Antibody mutations against a Myxococcia EfeO-type cupredoxin-like domain-containing protein

Target (residues unprefixed): MRTTNGSRTRARSALALVALIAAAVGCHGPMHGGHHGFTSDTGTIQVVTTEIGGKNVFIPSTIVVTSGHPVKLSIFNTTDVPHGFAIPALNVAEVLPAKAEHEIELPALEGHQVLQIKCHLHEKHRTATLVVLPAREGH

Starting Fv (heavy chain H:, light chain L:, each numbered sequentially): VH: EVQLVESGGGLIQPGGSLRLSCAASGLTDNDDNMHWVRQAPGKGLEWVSVLKFNGNIYYADSVKGRFTISRNNSKNTLYLQMNSLRAEDTAIYYCARYEDADDVSWGQGTLVTVSS VL: DIQMTQSPSSVSASVGDRVTITCRASQGINSSVAWYQQKPGKAPQLLIYAAAYLASGVPPRFSGSGSGTDFTLTITSLQPEDFASYYCQQSGFGYPWTFGGGTKVEIK

Modelled complex:
């Protein structure tokens, strides 16, 4: 048995989104380049908002980006109601339509930041974190 | 169905103190966000304070240091302790339960009049 | 703090009229706007959330629109029960919540 597909079927929608990000970031090839897969061939960062065990969450709950260029996010809301994607420090507050994908572009950000991501429509929605790393210097 | 009933309003002199209560019924737990919002006679709505489900508390600048929000979960009652009252604190005070953006419940309000 | 500038402050209208109320935020808030209806002597009631979504039980003659800084509440055929005050509110950036100054819709 060379490949297993059974357990991967349910994860393929989320994993396919993650795999698309990983392929666009170059996780198959140029790991040694670091910035190459993220800065030039970076696909849209994929995020899901969903309900697990009665709690609304963002997945992943930590989003890491590199400073110095705009960042595209695609956020899929799996639920039957609109959710929010807000970063108060950046004056971002996007409504995520029910059962739909919504694209967001963040402006170029300064490095050395840790910013809160929250849902502004559901105050009990678990928060996420945006980590902005500095661009590589002199490498 | 959530029901909210405010009480404790009345007439008080400037510099006085008053404690408002908001009795809640129909709650299934104590993990909601509870707000106070006021409305001066003939005026618009002004947010006063929130006690979040996680215990975090925020106040409007106009009341910070004078008002204290709290609750007693065993009685399902929200409180607003108002000290150093001023004429501009005269308003109908509403409590409001915010579950989600589409699920907001309001009480009927209690009148506070601050006058000599 | 985000300021919400609501206009007009009052409107005199007849049953069947189209009424439009506007609200402008002092900075971009995307779609993080609620609209409330308040009848005399009563608490506010949620009408619209997230700029354009109707609260449960709200009749379809109410609609909301806008994004960014400019938002609109529209009543397409005014009914006798719609004579009330209306408030916009921003809630997208935490606290404080801020409300527009209100619009009183009166019978002509």
């Amino acid at each position: 048995m060379r490949t297993t597909n059974g357990s991967r079927t349910r994860a393929r929608s989320a994993l396919a989104l993650v795999a698309l990000i990983a392929a666009a970031v170059g996780c198959h090839g140029p790991m040694h380049g670091g910035h190459h897969g993220f800065t030039s061939d970076t696909g849209t960062i994929q995020v899901v908002t969903t309900e697990i065990g009665g709690k609304n969450v963002f997945i992943p709950s930590t989003i890491v980006v590199t400073s110095g260029h705009p960042v595209k996010l695609s956020i899929f809301n799996t639920t039957d109601v609109p959710h929010g994607f807000a970063i108060p420090a950046l004056n971002v507050a996007e409504v995520l339509p029910a059962k739909a994908e919504h694209e967001i572009e963040l402006p170029a950000l300064e490095g050395h930041q840790v910013l809160q991501i929250k849902c502004h429509l559901h105050e009990k929605h678990r928060t996420a974190t945006l980590v902005v790393l500095p661009a590589r210097e002199g490498h | 169905e959530v029901q909210l009933v405010e009480s404790g309003g009345g007439l008080i002199q400037p510099g006085g103190s008053l404690r408002l209560s908001c009795a809640a019924s129909g709650l299934t737990d104590n993990d909601d966000n509870m707000h106070w919002v006021r409305q001066a006679p003939g005026k618009g709505l002004e947010w006063v304070s929130v006690l979040k489900f996680n215990g975090n508390i925020y106040y409007a600048d106009s009341v910070k240091g004078r008002f204290t929000i709290s609750r007693n979960n065993s009685k399902n009652t929200l409180y607003l302790q108002m000290n150093s009252l001023r004429a501009e604190d005269t308003a109908i005070y509403y409590c409001a339960r915010y579950e989600d953006a589409d699920d907001v419940s309001w009480g009927q309000g209690t009148l506070v009049t601050v006058s000599s | 703090d985000i300021q919400m500038t609501q206009s007009p402050s009052s409107v005199s209208a007849s049953v069947g009229d189209r009424v439009t109320i506007t609200c402008r935020a002092s900075q971009g808030i995307n779609s993080s706007v609620a609209w409330y209806q308040q009848k005399p002597g009563k608490a506010p009631q949620l009408l619209i959330y997230a700029a354009a979504y109707l609260a449960s039980g709200v009749p379809p003659r109410f609609s909301g629109s806008g994004s960014g800084t400019d938002f609109t509440l529209t009543i397409t055929s005014l009914q006798p029960e719609d004579f009330a005050s209306y408030y916009c509110q921003q809630s997208g950036f935490g606290y404080p919540w801020t409300f527009g100054g209100g619009t009183k819709v009166e019978i002509k």

All structures and binding outcomes here were computed, not measured.

Step 1. H:D31H replaced a CDR-H1 aspartate that salt-bridged K124, and L:F93Q a CDR-L3 phenylalanine lying against N91. The pair was probably indistinguishable from the baseline and was dropped. The glutamine still met N91, while the histidine only grazed K124, suggesting that this salt bridge was dispensable.

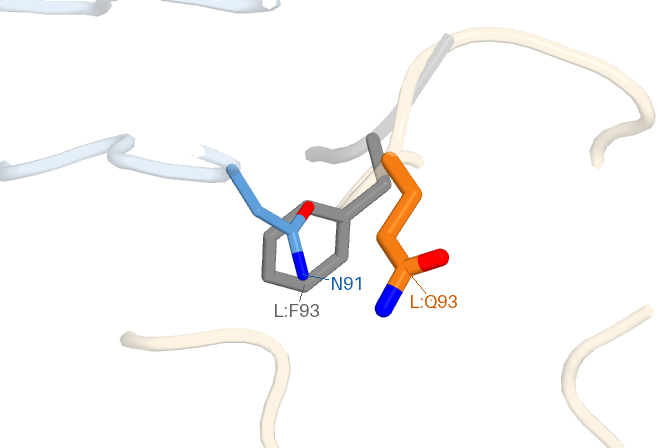
L:F93Q near N91, old binder overlaid on the new pose, with the old side chain gray, the new orange and the target blue. These views use one predicted model apiece and draw its polar contacts as dashes; the text follows the consensus of the predictions, so the two can differ.

Step 2. L:G94I changed a CDR-L3 glycine with no stable target contact. The predicted grip neither tightened nor loosened, and glycine stayed. Isoleucine also made no lasting contact, but the pose moved: L:F93 reached E123, while hydrogen bonds to L121 and H120 disappeared.

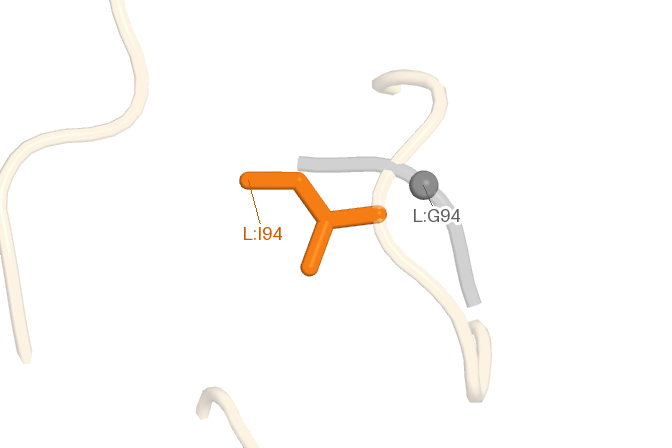
L:G94I, old binder overlaid on the new pose, with no target residue close enough to draw.

Step 3. H:N33S shortened a CDR-H1 asparagine that hydrogen-bonded to E123 and pressed against it. The binder was predicted to bind better and became the baseline. Serine kept the bond with less bulk, perhaps letting the chains resettle: L:N30 gained a bond to the N91 backbone and L:Y53 reached V95, although L:S32 lost its bond to H120.

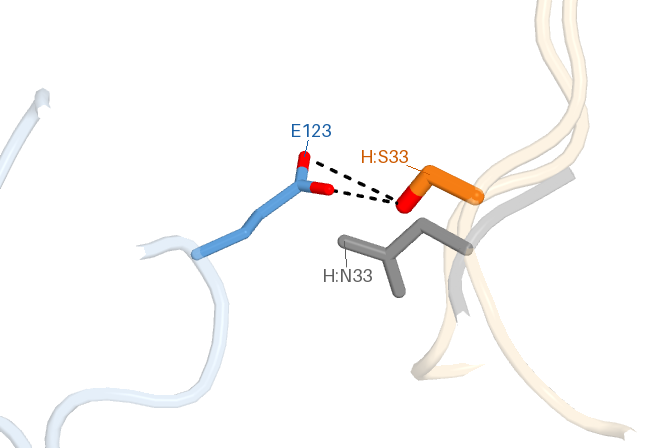
H:N33S beside E123.

Step 4. H:Y98F and H:D100R altered CDR-H3, where the tyrosine rested on E123 and the aspartate hydrogen-bonded to H122. They were expected to lower affinity and were dropped. Phenylalanine lost E123, and arginine touched H122 without the bond. The tyrosine hydroxyl may have suited the acidic E123, but either mutation could have been responsible.

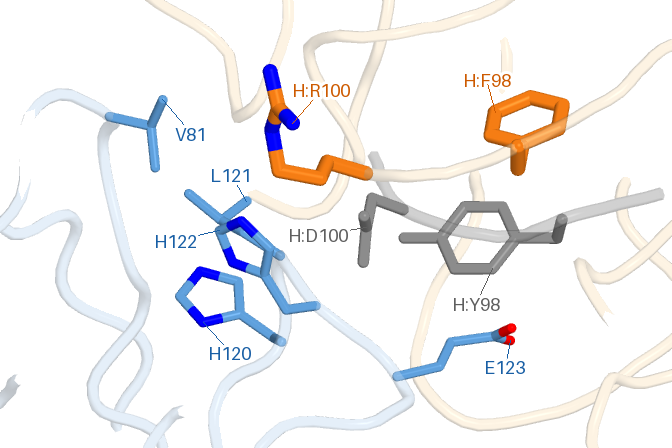
H:Y98F and H:D100R with V81 and H120 through E123.

Step 5. H:S33N reverted the serine bonded to E123, and L:F93Y added a hydroxyl to the ring contacting N91 and A93. The variant showed a predicted affinity loss and was discarded. Asparagine kept the bond, but tyrosine lost A93 and H:F53 left K124. Given step 3, the reversion alone could have explained the decline.

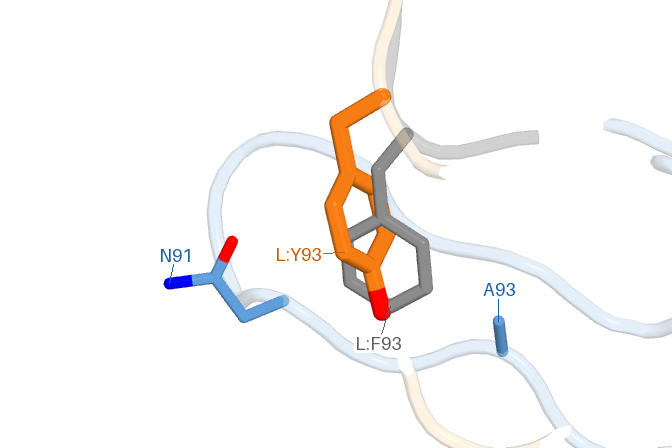
L:F93Y with N91 and A93.

Step 6. H:F53Y modified the CDR-H2 ring lying against E123 and K124. It came out level with the baseline in the prediction and was not kept. Tyrosine preserved both contacts and added a hydrogen bond to the E123 backbone, which perhaps only repaid the cost of stripping water from the hydroxyl.

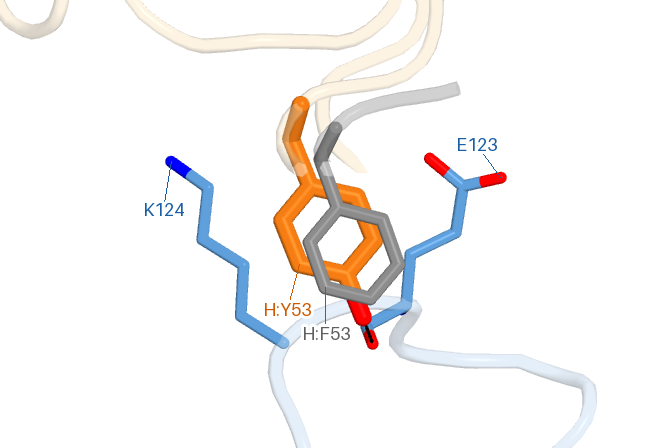
H:F53Y with E123 and K124.

Step 7. H:Y98D and H:D100T again replaced the CDR-H3 partners of E123 and H122. The pair was probably looser than the baseline and was dropped. Threonine touched H122 without a hydrogen bond, and the pose shifted. H:D98 put a negative charge beside E123, making repulsion a plausible contributor.

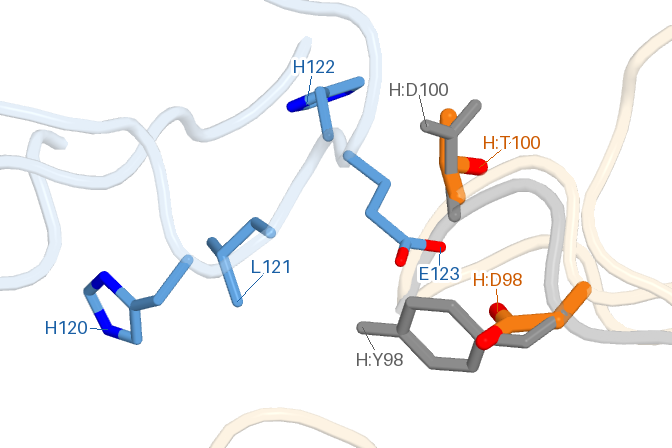
H:Y98D and H:D100T with H120 through E123.

Step 8. H:K52G removed a CDR-H2 lysine that salt-bridged E123 but lay near the like-charged K118, while H:F53L replaced the ring on E123 and K124. The modelled grip loosened, and the baseline stood. Glycine made no stable contact, and leucine only brushed E123. In the shifted pose, H:E99 replaced H:D31 and H:D32 as the salt-bridge partner of K124, apparently too little to offset the losses around E123.

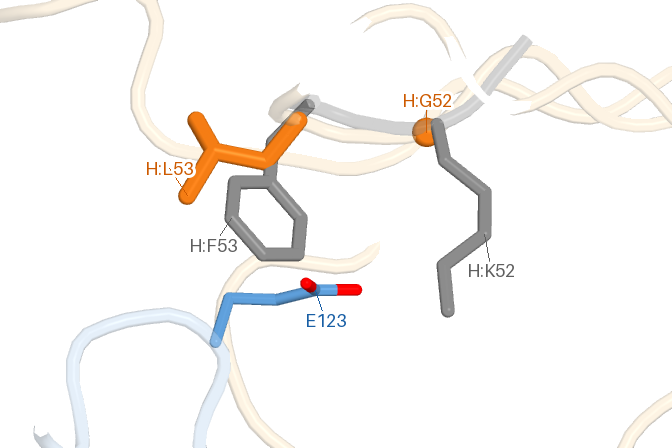
H:K52G and H:F53L near E123, old binder overlaid on the new pose.

Step 9. H:D102E lengthened a CDR-H3 aspartate with no stable contact, and L:G92N replaced a CDR-L3 glycine that grazed H120. With both, the binder was predicted to bind better, and both entered the baseline. Glutamate's extra methylene let it reach and hydrogen-bond to H122, while asparagine only skimmed N91. The new bond was the likelier cause, though neither mutation was tried alone.

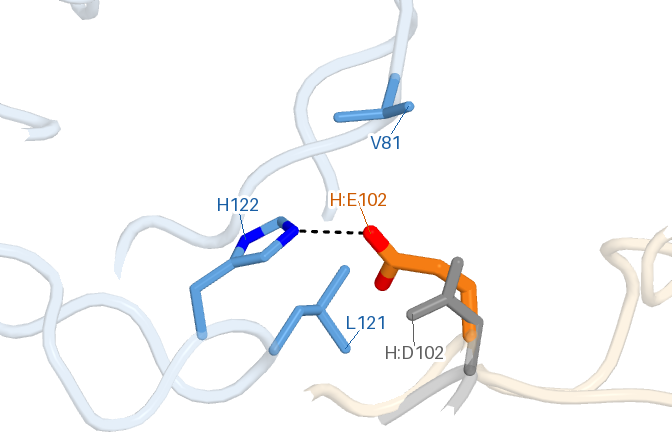
H:D102E with V81, L121 and H122.

Step 10. H:D100N neutralized the aspartate resting on H122, and L:Y53F removed the hydroxyl from a CDR-L2 ring on P82 and V95. They were expected to leave affinity intact and were not adopted. Those contacts all survived, suggesting that neither the charge nor the hydroxyl was essential.

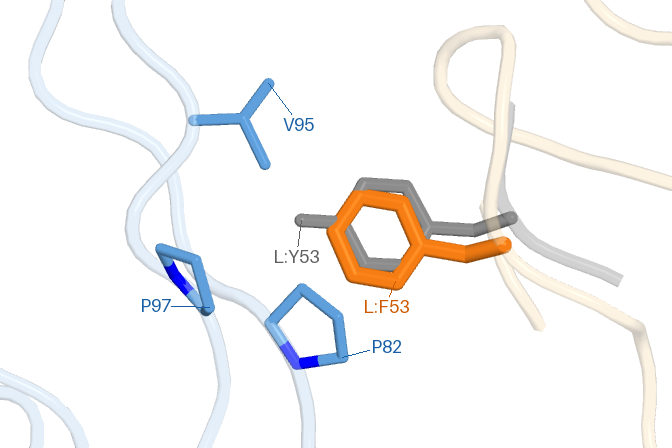
L:Y53F with P82, V95 and P97.

Step 11. H:K52R replaced the lysine paired with E123, and L:Y49V a framework tyrosine lying on P82. The variant showed a large predicted affinity loss and was discarded. Arginine kept the salt bridge, but valine fell short of P82, and H:E102 lost its bond to H122. Aromatic rings stack well on proline, so suspicion fell mainly on the valine.

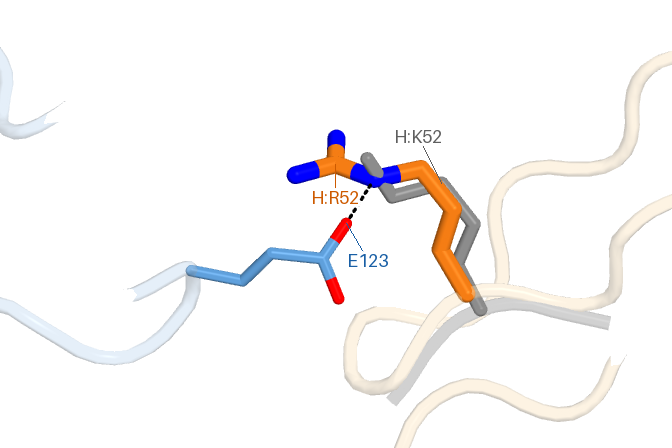
H:K52R beside E123.

Step 12. L:N30Q lengthened a CDR-L1 asparagine bonded to the A93 backbone, and L:Y49W enlarged the ring on P82. The pair was predicted to fall behind the baseline and was dropped. Glutamine bonded to the N91 backbone instead, and tryptophan touched both P82 and L121, but the H:K52 salt bridge to E123 vanished. The larger ring may have disturbed the fit.

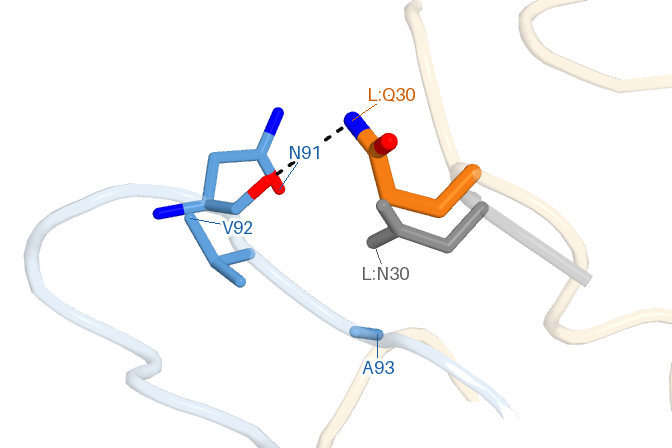
L:N30Q with N91, V92 and A93.

Step 13. L:N30F and L:N92L made two asparagines hydrophobic, the first bonded to the A93 backbone and the second grazing N91. The variant was probably indistinguishable from the baseline and was not kept. Phenylalanine lay along N91, V92 and A93, leucine just brushed A93, and L:Y95 gained a bond to E123. These gains may have balanced the lost backbone bond.

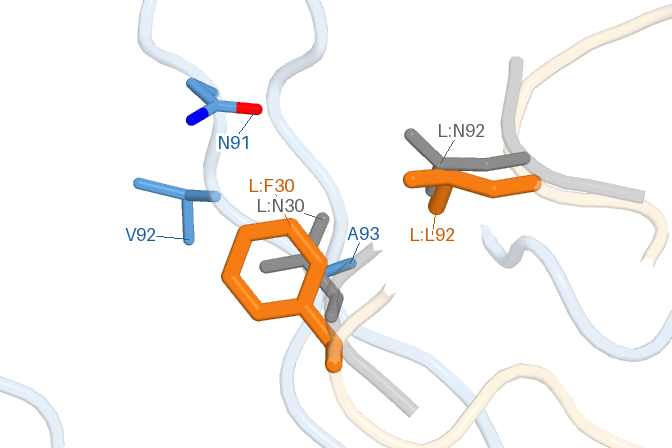
L:N30F and L:N92L with N91, V92 and A93.

Step 14. H:D32E lengthened a CDR-H1 aspartate salt-bridged to K124, and L:Y49H replaced the tyrosine on P82. The predicted grip loosened sharply, and both were dropped. Histidine still touched P82, but glutamate lost K124 and H:K52 lost its bridge to E123. The two broken salt bridges or the smaller, more polar ring could have been responsible.

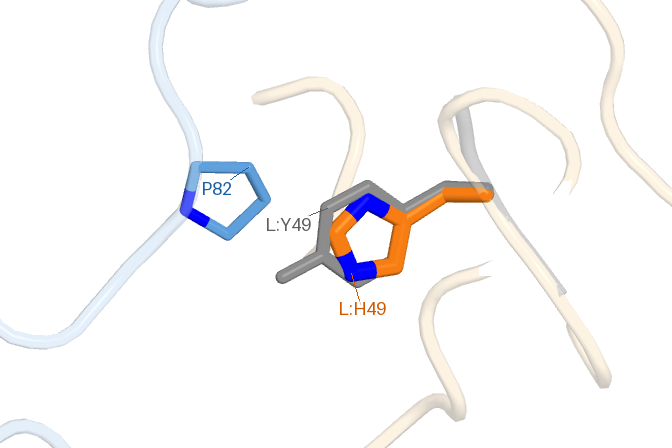
L:Y49H near P82, old binder overlaid on the new pose.

Step 15. L:N30I replaced the asparagine bonded to the A93 backbone, and L:Y53H the ring on P82 and V95. The binder was predicted to bind worse, so the baseline stood. Isoleucine touched only N91, histidine kept only V95, and the H:K52 bridge disappeared again. Unlike phenylalanine at these positions, neither preserved broad contact, which may have explained the decline.

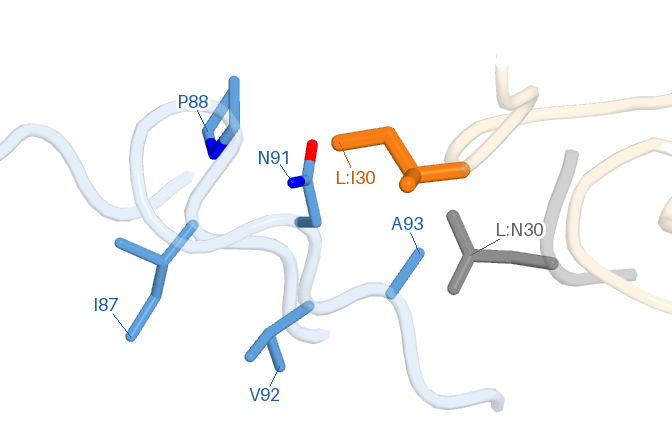
L:N30I with I87, P88, N91, V92 and A93.

Step 16. H:S33N and H:Y98P replaced the serine bonded to E123 and the tyrosine resting on it. They were expected to lower affinity greatly and were discarded. Asparagine kept its bond, but proline lost contact, the pose moved, and the H:A101 backbone bond to L121 broke. Proline probably distorted CDR-H3, compounding an unfavorable reversion.

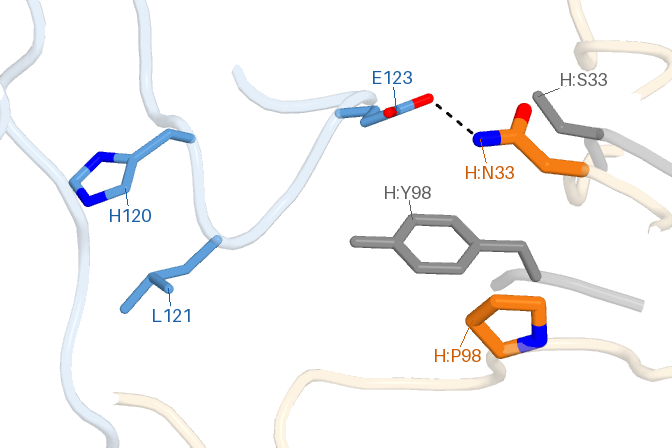
H:S33N and H:Y98P with H120, L121 and E123.

Step 17. H:E99K reversed the charge of a CDR-H3 residue with no stable contact in the baseline, and L:N30H replaced the asparagine bonded to the A93 backbone. The variant showed a predicted affinity gain and became the baseline. Lysine made no lasting contact, while histidine bonded to the N91 backbone and lay against N91 and A93. Glutamine had done the same in step 12, so these contacts alone did not explain the gain, and neither mutation was isolated.

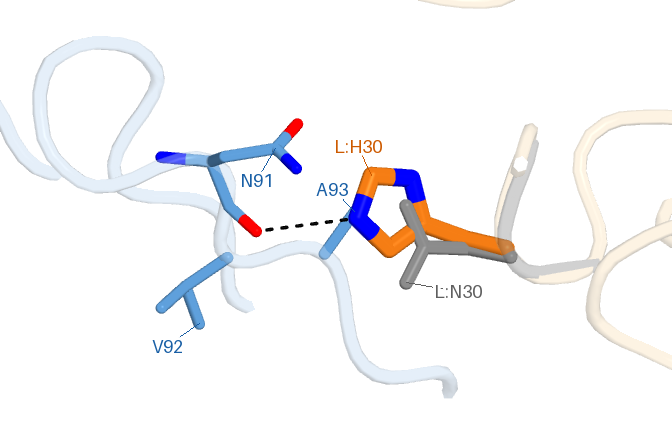
L:N30H with N91, V92 and A93, old binder overlaid on the new pose.

The best design carried H:N33S, H:E99K, H:D102E, L:N30H and L:G92N. It had a confidently modelled interface and was predicted to bind far better than the start.

Final Fv: VH: EVQLVESGGGLIQPGGSLRLSCAASGLTDNDDSMHWVRQAPGKGLEWVSVLKFNGNIYYADSVKGRFTISRNNSKNTLYLQMNSLRAEDTAIYYCARYKDAEDVSWGQGTLVTVSS VL: DIQMTQSPSSVSASVGDRVTITCRASQGIHSSVAWYQQKPGKAPQLLIYAAAYLASGVPPRFSGSGSGTDFTLTITSLQPEDFASYYCQQSNFGYPWTFGGGTKVEIK

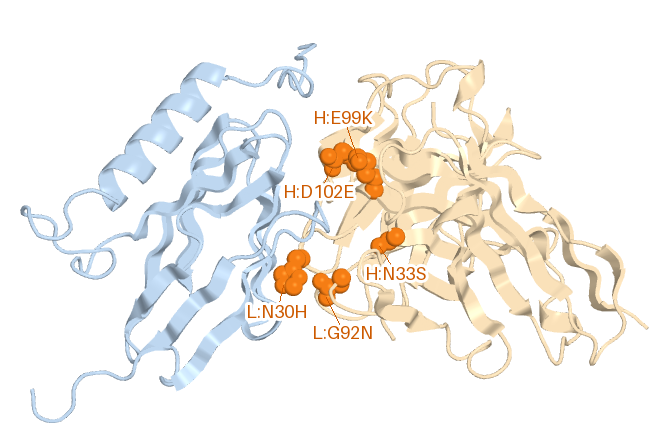
The final complex, target pale blue and binder pale orange, with mutated side chains as orange spheres.

The predictions favored a heavy chain matched to the target's L121 to K124 loop. Around E123, they favored a small hydrogen-bonding serine at H:33, a positive charge at H:52, tyrosine at H:98, and phenylalanine or tyrosine at H:53. K124 paired with aspartates at H:29, H:31 and H:32, while H122 took a long acid at H:102 and the H:A101 backbone bonded to L121.

On the light chain, they favored tyrosine at L:49 over P82 and tyrosine or phenylalanine at L:53 over P82 and V95. The N91 to A93 strand was best served by histidine at L:30, able to both pack and hydrogen-bond, together with L:F93, which also reached A86 and P88.

The predictions argued against restoring H:N33, replacing H:Y98 or L:Y49, placing an acid beside E123, and losing the H:K52 salt bridge. Most of these warnings came from paired mutations, so individual blame remained uncertain.